Biochemist: The target is a cyclic nucleotide-binding domain-containing protein, or one domain of it: MDLLEIFSDSEDLVDFPAGSVIITEGQEGDLMYVVMDGEAVISLKEKELATAGPGEIIGEMALINSEIRSATVTARTDCTLAQIDQKSFESLLRYVPDFSMHVMNVLANRLQTAYDLIE

The starting design is a 75-residue minibinder: SLRETLEFLRRAADAFEEGRPEIVELLERRDGGSERAQEKRRRRLRSINENLRFLKKLIRDYERVIRELERRAAQ

This is the structural model for those sequences.
Amino acid sequence: MDLLEIFSDSEDLVDFPAGSVIITEGQEGDLMYVVMDGEAVISLKEKELATAGPGEIIGEMALINSEIRSATVTARTDCTLAQIDQKSFESLLRYVPDFSMHVMNVLANRLQTAYDLIE
Amino acid sequence: SLRETLEFLRRAADAFEEGRPEIVELLERRDGGSERAQEKRRRRLRSINENLRFLKKLIRDYERVIRELERRAAQ
């Protein structure tokens, strides 16, 4: 499963310079992104939780659950991202099996993490 | 929330189920196009079935974890 290959010729690439904020926690959002190049940091209440590099997704929960951003994402390096709106997200889920499996694996990992915290 | 994700997963499963019969019908036609077109349809149907299998398991896992969390919150 290689999102870099899927989005390598995407027309919806955007650049974020190092230090810029891609997603702000608590704000409404209707886009998710695939990191095509660079590294981004996911944080909540100024605490770093994770990083995202090439081939990884950010901001997907706003399209899955609600439109409210659950974390802040900041470009650690210069980043190139593929943008995915709600219509494209739903289309990719239906018609691109590798994308849908990737999203489902992300959700499975999130569930495992939630379960591990209660044990 | 986990419940909102569960509802998303249920909607996704419904969508895959709704799209599946059209592909099956096209595969059952004797004049359904070239062999290349039919092989494309078979690959897509296999992918849909694999996604549904994984999705249904994930839904059960979400239901189980949510039930456990609610049980602990009631104690």

How does it sit?

Structural biologist: The structures and binding effects I describe are model predictions, not experimental findings. The binder lays two helices on the target. On the first, T5 hydrogen-bonds to target N65, F8 nestles among target I64, F89, L93 and L107, and L9 also meets L107. On the second, N51 hydrogen-bonds to target S100, while F54, L55, L58, Y62, V65 and L69 follow a mostly hydrophobic stripe from target M101 to I118. Each mutant is built on, and compared with, the best design so far, the template.

Biochemist: Does the A12N+G19V mutant lose affinity for the target?

Structural biologist: No, it gains a great deal of predicted affinity and becomes the template. Neither original residue has a steady contact, whereas N12 grazes target L93, S100 and M104, and V19 brushes target R94. Such light contacts hardly explain the gain. Replacing a flexible glycine may also steady the helix.

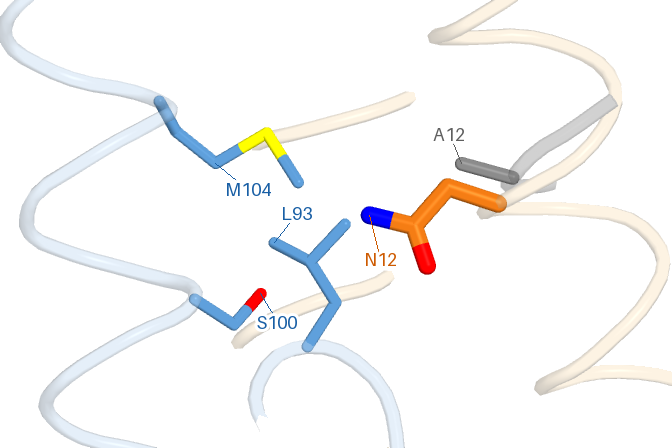
A12N beside target L93, S100 and M104, with the old side chain gray, the new one orange and target residues blue. Each close-up shows one of several predicted models, with close polar atoms joined by dashes; the description keeps to bonds found in a majority of the models.

Biochemist: Is E4D+L9Y something I'd regret ordering, binding-wise?

Structural biologist: Probably; predicted binding gets far worse. In the template, E4 rests against target N65 and L9 against target L107, but the mutant has no reliable placement. Tyrosine may be too bulky for the leucine's space, and aspartate keeps a negative charge at a position near target E67.

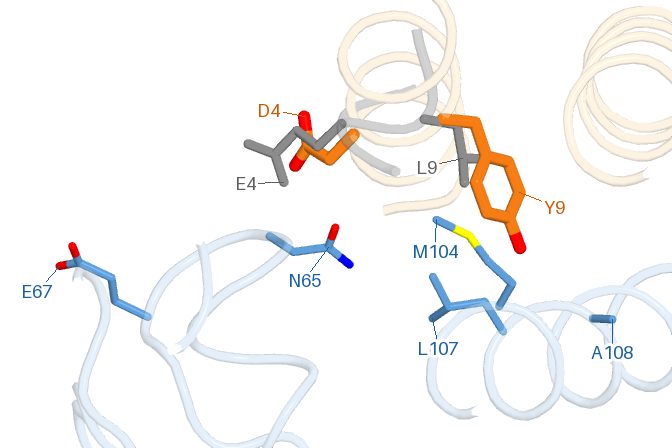
E4D+L9Y with target N65, E67, M104, L107 and A108.

Biochemist: Predict the direction in which F54D+L69H shifts affinity.

Structural biologist: Downward; affinity likely drops sharply. Binder F54 covers target M101, M104 and N105, while D54 scarcely reaches the methionines. H69 keeps the leucine's contact with target I118, so I suspect the main cost is putting a carboxylate, which prefers water, on a greasy patch.

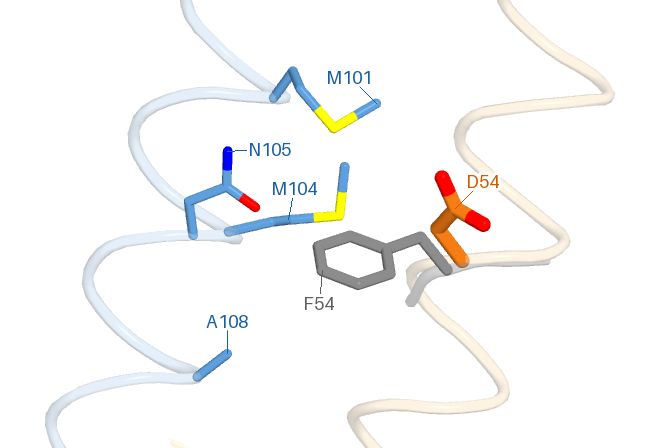
F54D with target M101, M104, N105 and A108.

Biochemist: Is Y62A+L69I a worse binder than the template?

Structural biologist: Yes, it is predicted to bind far worse, with no dependable pose. Binder Y62 lies against target L107 and L111 and hydrogen-bonds to the L107 backbone. Alanine has neither ring nor hydroxyl, which plausibly matters more than exchanging leucine for isoleucine beside target I118.

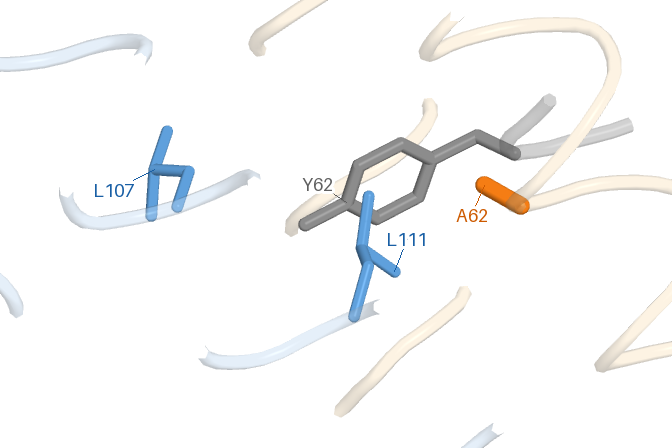
Y62A with target L107 and L111.

Biochemist: Would F54V+L58Y tighten or loosen the grip?

Structural biologist: Loosen it greatly in the prediction, leaving the pose uncertain. Binder F54 and L58 share target M104, and L58 also meets target A108. Tyrosine may not fit that close approach to the target helix, although this pair doesn't separate crowding at 58 from shrinking 54.

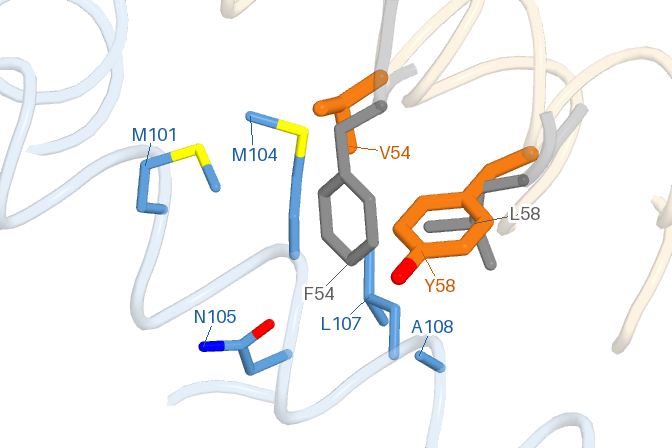
F54V+L58Y with target M101, M104, N105, L107 and A108.

Biochemist: How does N12A+F16W alter recognition of the target?

Structural biologist: Predicted recognition worsens greatly. Binder F16 leans on target R94, whereas W16 lies over target S100 and M104 and hydrogen-bonds to the L93 backbone. Meanwhile, A12 gives up the asparagine's light contacts, and binder N51 loses its bond to S100. The tryptophan may be intruding on its neighbours, or losing N12 may be the cost.

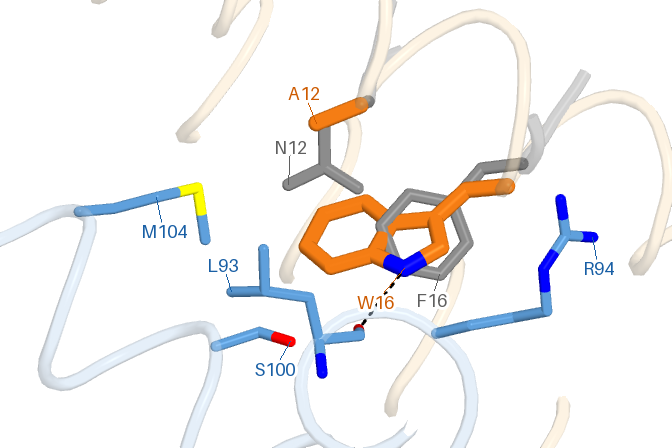
N12A+F16W with target L93, R94, S100 and M104.

Biochemist: Does L9F+Y62W lose affinity?

Structural biologist: Yes, much of the predicted affinity is lost, and no convincing complex emerges. Binder L9 and Y62 both touch target L107, so enlarging both may overcrowd it. Tryptophan also lacks the tyrosine hydroxyl that can bond to that residue's backbone.

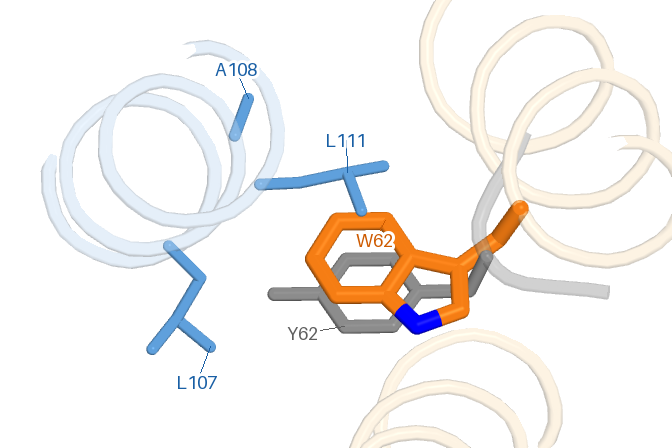
Y62W with target L107, A108 and L111.

Biochemist: Would I regret ordering F8V+S47F?

Structural biologist: Probably; computed binding is far worse, with no trustworthy pose. Valine is presumably too short to fill the space F8 occupies among target I64, F89, L93 and L107. Phenylalanine at 47 also adds bulk where serine already touches target P97. Either could hurt.

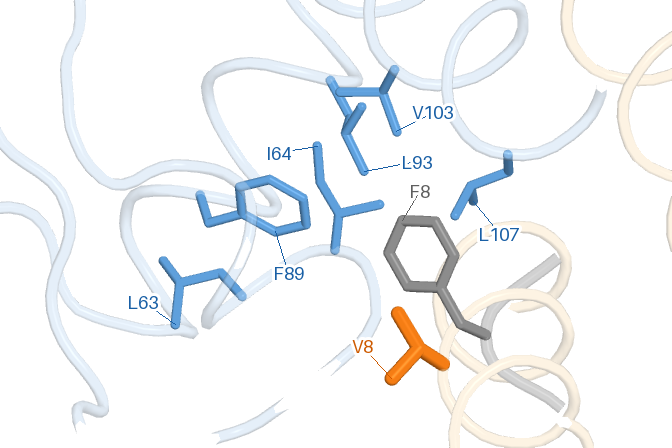
F8V with target L63, I64, F89, L93, V103 and L107.

Biochemist: Which way does E4Q+N51I shift affinity?

Structural biologist: Neither way; predicted affinity is about the same, so the template stays. Q4 keeps its contact with target N65 and adds a hydrogen bond to its backbone. I51 trades the bond to target S100 for contact with target P97. Elsewhere, binder L9 leaves target L107, and binder R72 loses its bond to target I118. Gains and losses may cancel.

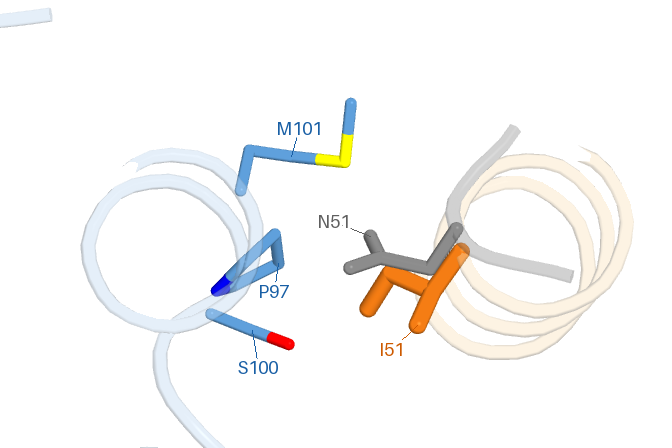
N51I with target P97, S100 and M101.

Biochemist: Is the binder worse after S1Q+F8Y?

Structural biologist: Yes, it is expected to bind far worse, and its placement is unresolved. Binder S1 bonds to target E67 through its backbone, which glutamine could also do. The likelier problem is tyrosine carrying a hydroxyl into the hydrophobic pocket around F8, where it may find neither room nor a partner.

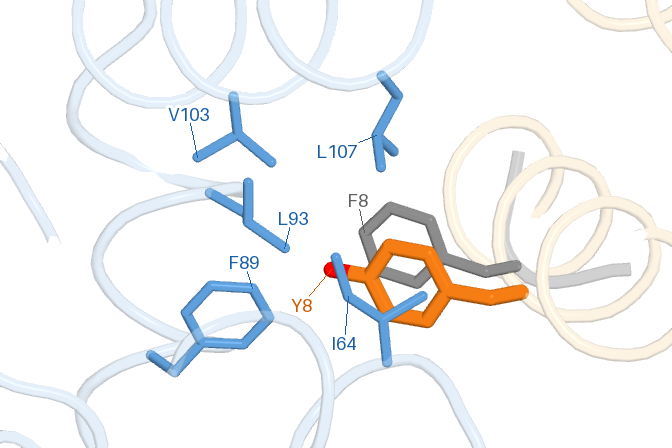
F8Y with target I64, F89, L93, V103 and L107.

Biochemist: Would L55G+L69H tighten or loosen the grip?

Structural biologist: Neither, by the prediction, and the template stays. G55 nearly loses the leucine's contact with target M104, while H69 still meets target I118. New contacts may compensate: binder L9 reaches M104, and binder N12 hydrogen-bonds to target S100, which binder F16 now touches. Tolerance of H69 here points to aspartate as the problem in F54D+L69H.

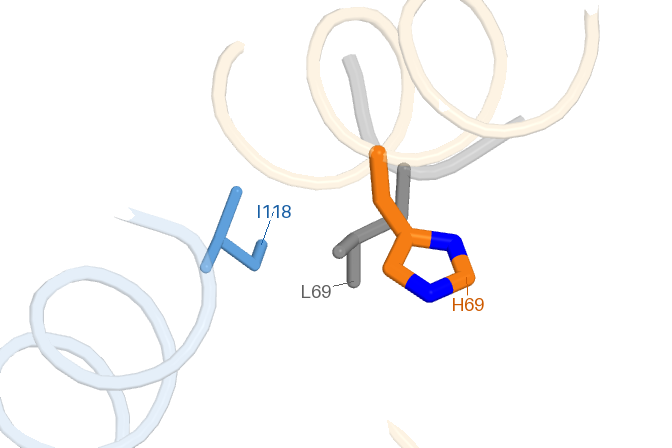
L69H with target I118.

Biochemist: How does S1K+L9Y alter recognition?

Structural biologist: Modelled recognition worsens severely, and no clear pose remains. Lysine could in principle keep the backbone bond from S1 to target E67. Since L9Y has now fared badly with different partners, I suspect the space beside target L107 suits leucine better than an aromatic ring.

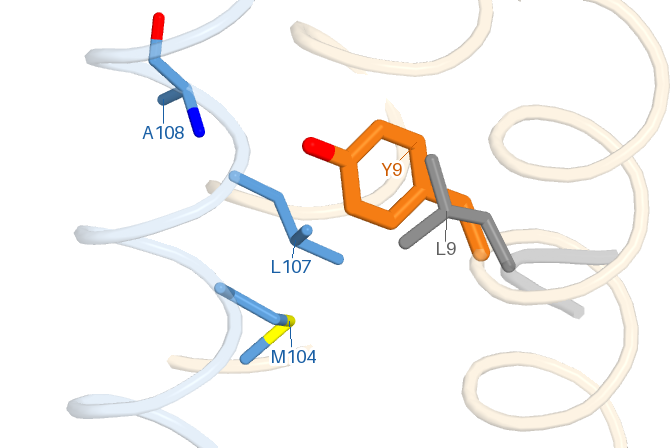
L9Y with target M104, L107 and A108.

Biochemist: Does the L9Y+L58V mutant lose affinity?

Structural biologist: Yes, the predicted loss is large, and the binder cannot be placed reliably. Valine may fall short of target M104 and A108, which L58 reaches. But the suspect tyrosine again replaces the leucine against target L107, so this says little about valine alone.

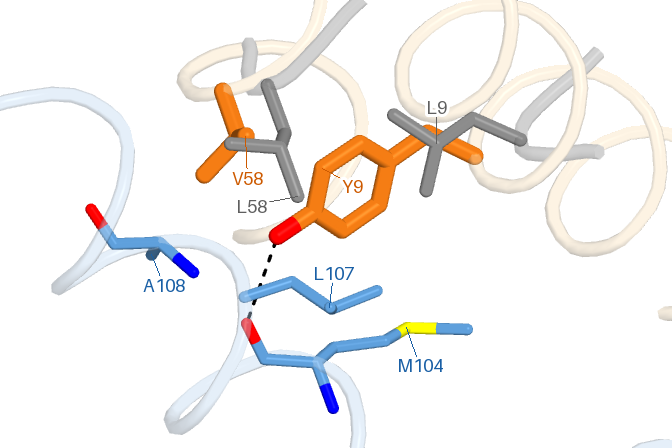
L9Y+L58V with target M104, L107 and A108.

Biochemist: Is A15D+F16T an order I'd regret?

Structural biologist: No, it improves predicted binding and becomes the template. T16 gives up the phenylalanine's contact with target R94, and D15, like the alanine, only skims it. However, binder E18 now forms a salt bridge with R94, and binder V19 settles against it. Binder N51 also moves its hydrogen bond from target S100 to the P97 backbone. Removing the ring and adding negative charge may give the arginine a better home.

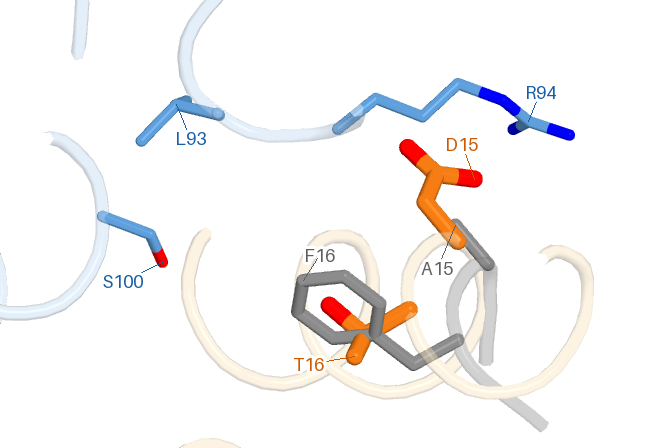
A15D+F16T with target L93, R94 and S100.

Biochemist: In which direction does F8Y+L55I move affinity?

Structural biologist: Downward; predicted affinity falls steeply, with no credible pose. Isoleucine changes the shape facing target M104, but position 55 has already tolerated glycine in another pair. The repeated F8Y is more suspicious, suggesting that the pocket lined by target I64 and F89 disfavors a hydroxyl.

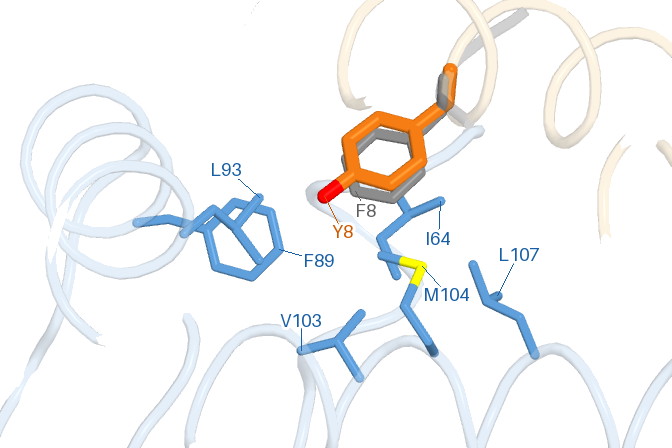
F8Y with target I64, F89, L93, V103, M104 and L107.

Biochemist: Does E4R+L58N bind worse than the template?

Structural biologist: Yes, far worse in the prediction. R4 stays against target N65 and adds a bond to its backbone. N58 bonds to the backbone of target M104 but gives up the leucine's packing against M104 and A108. Binder N51 also leaves M104 and switches its bond from target P97 back to S100. New hydrogen bonds apparently don't repay the lost hydrophobic contact.

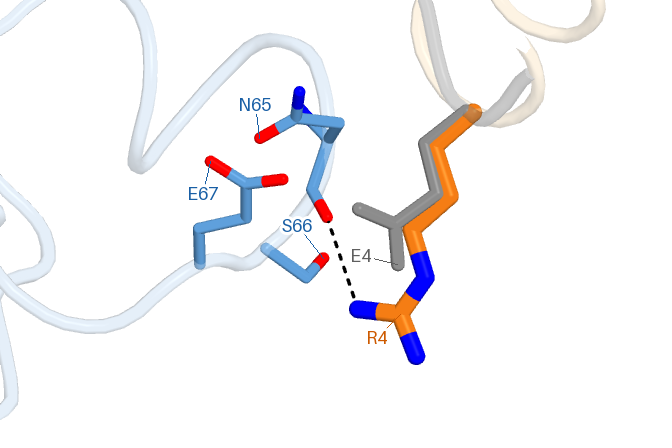
E4R with target N65, S66 and E67.

Biochemist: Would I48Y+F54V tighten or loosen the grip?

Structural biologist: Tighten it, according to the prediction, and this becomes the template. Where I48 only grazes target P97, Y48 rests on it and hydrogen-bonds to the backbone of target R94. V54 loses target N105 but keeps M101 and M104. Binder F8 also gains target V103, and binder N12 bonds to target S100. The tyrosine's reach is a plausible benefit, though neither change is isolated. Valine's acceptance here casts suspicion on L58Y in the earlier pair.

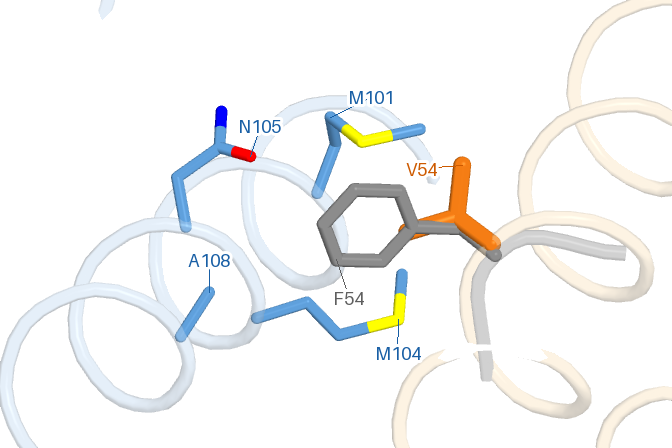
F54V with target M101, M104, N105 and A108.

Biochemist: How does A13E+D14A alter recognition?

Structural biologist: Predicted recognition is essentially unchanged, and the template stays. Neither position has a steady target contact before or after, so moving a negative charge between them probably matters little to the interface.

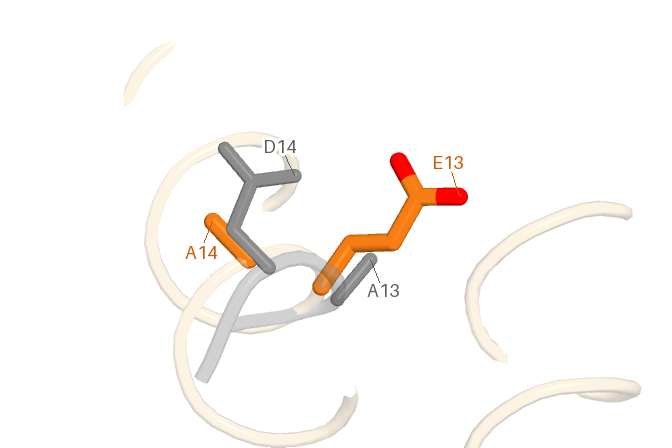
A13E+D14A, with no target residue close enough to be drawn.

Biochemist: Which design is best overall?

Structural biologist: The one carrying A12N+A15D+F16T+G19V+I48Y+F54V, predicted to bind far better than the start, with a confidently modelled interface. Its sequence is: SLRETLEFLRRNADDTEEVRPEIVELLERRDGGSERAQEKRRRRLRSYNENLRVLKKLIRDYERVIRELERRAAQ

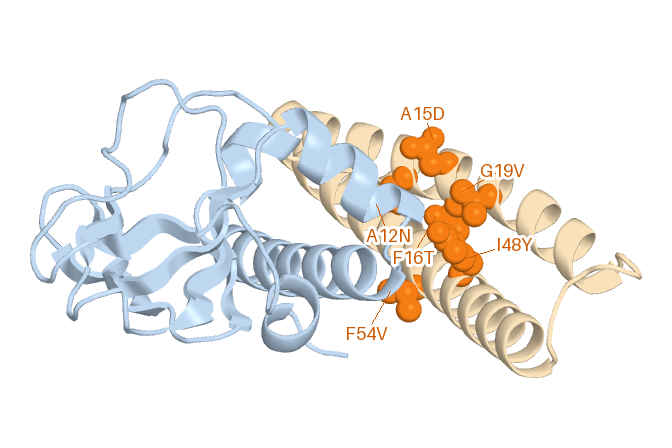
The whole final complex, target pale blue and binder pale orange, with side chains that differ from the start as orange spheres.

Biochemist: So what does this target want from a binder?

Structural biologist: The predictions favor a closely fitted hydrophobic core: binder F8 in the pocket of target I64, F89, L93, V103 and L107, leucine at 9 against target L107, and leucine at 58 against target M104 and A108. Binder Y62 supplies both packing and a bond to the target backbone. Position 54 seems to want a nonpolar side chain, and valine can suffice.

Around that core, they favor polar partners: binder T5 for target N65, N12 for target S100, and Y48 and N51 for the target backbone at R94 and P97. In the final complex, binder D15 and E18 both form salt bridges with target R94, with V19 alongside. Binder positions 13, 14, 55 and 69 look more forgiving.

Because the changes come in pairs, individual preferences remain inferences. Still, the predictions favor avoiding valine or tyrosine at 8, aromatics at 9, tryptophan at 16, aspartate at 54, polar or bulky residues at 58, and alanine or tryptophan at 62. They reward preserving the core's fit while adding contacts at its edge, around target R94 and P97.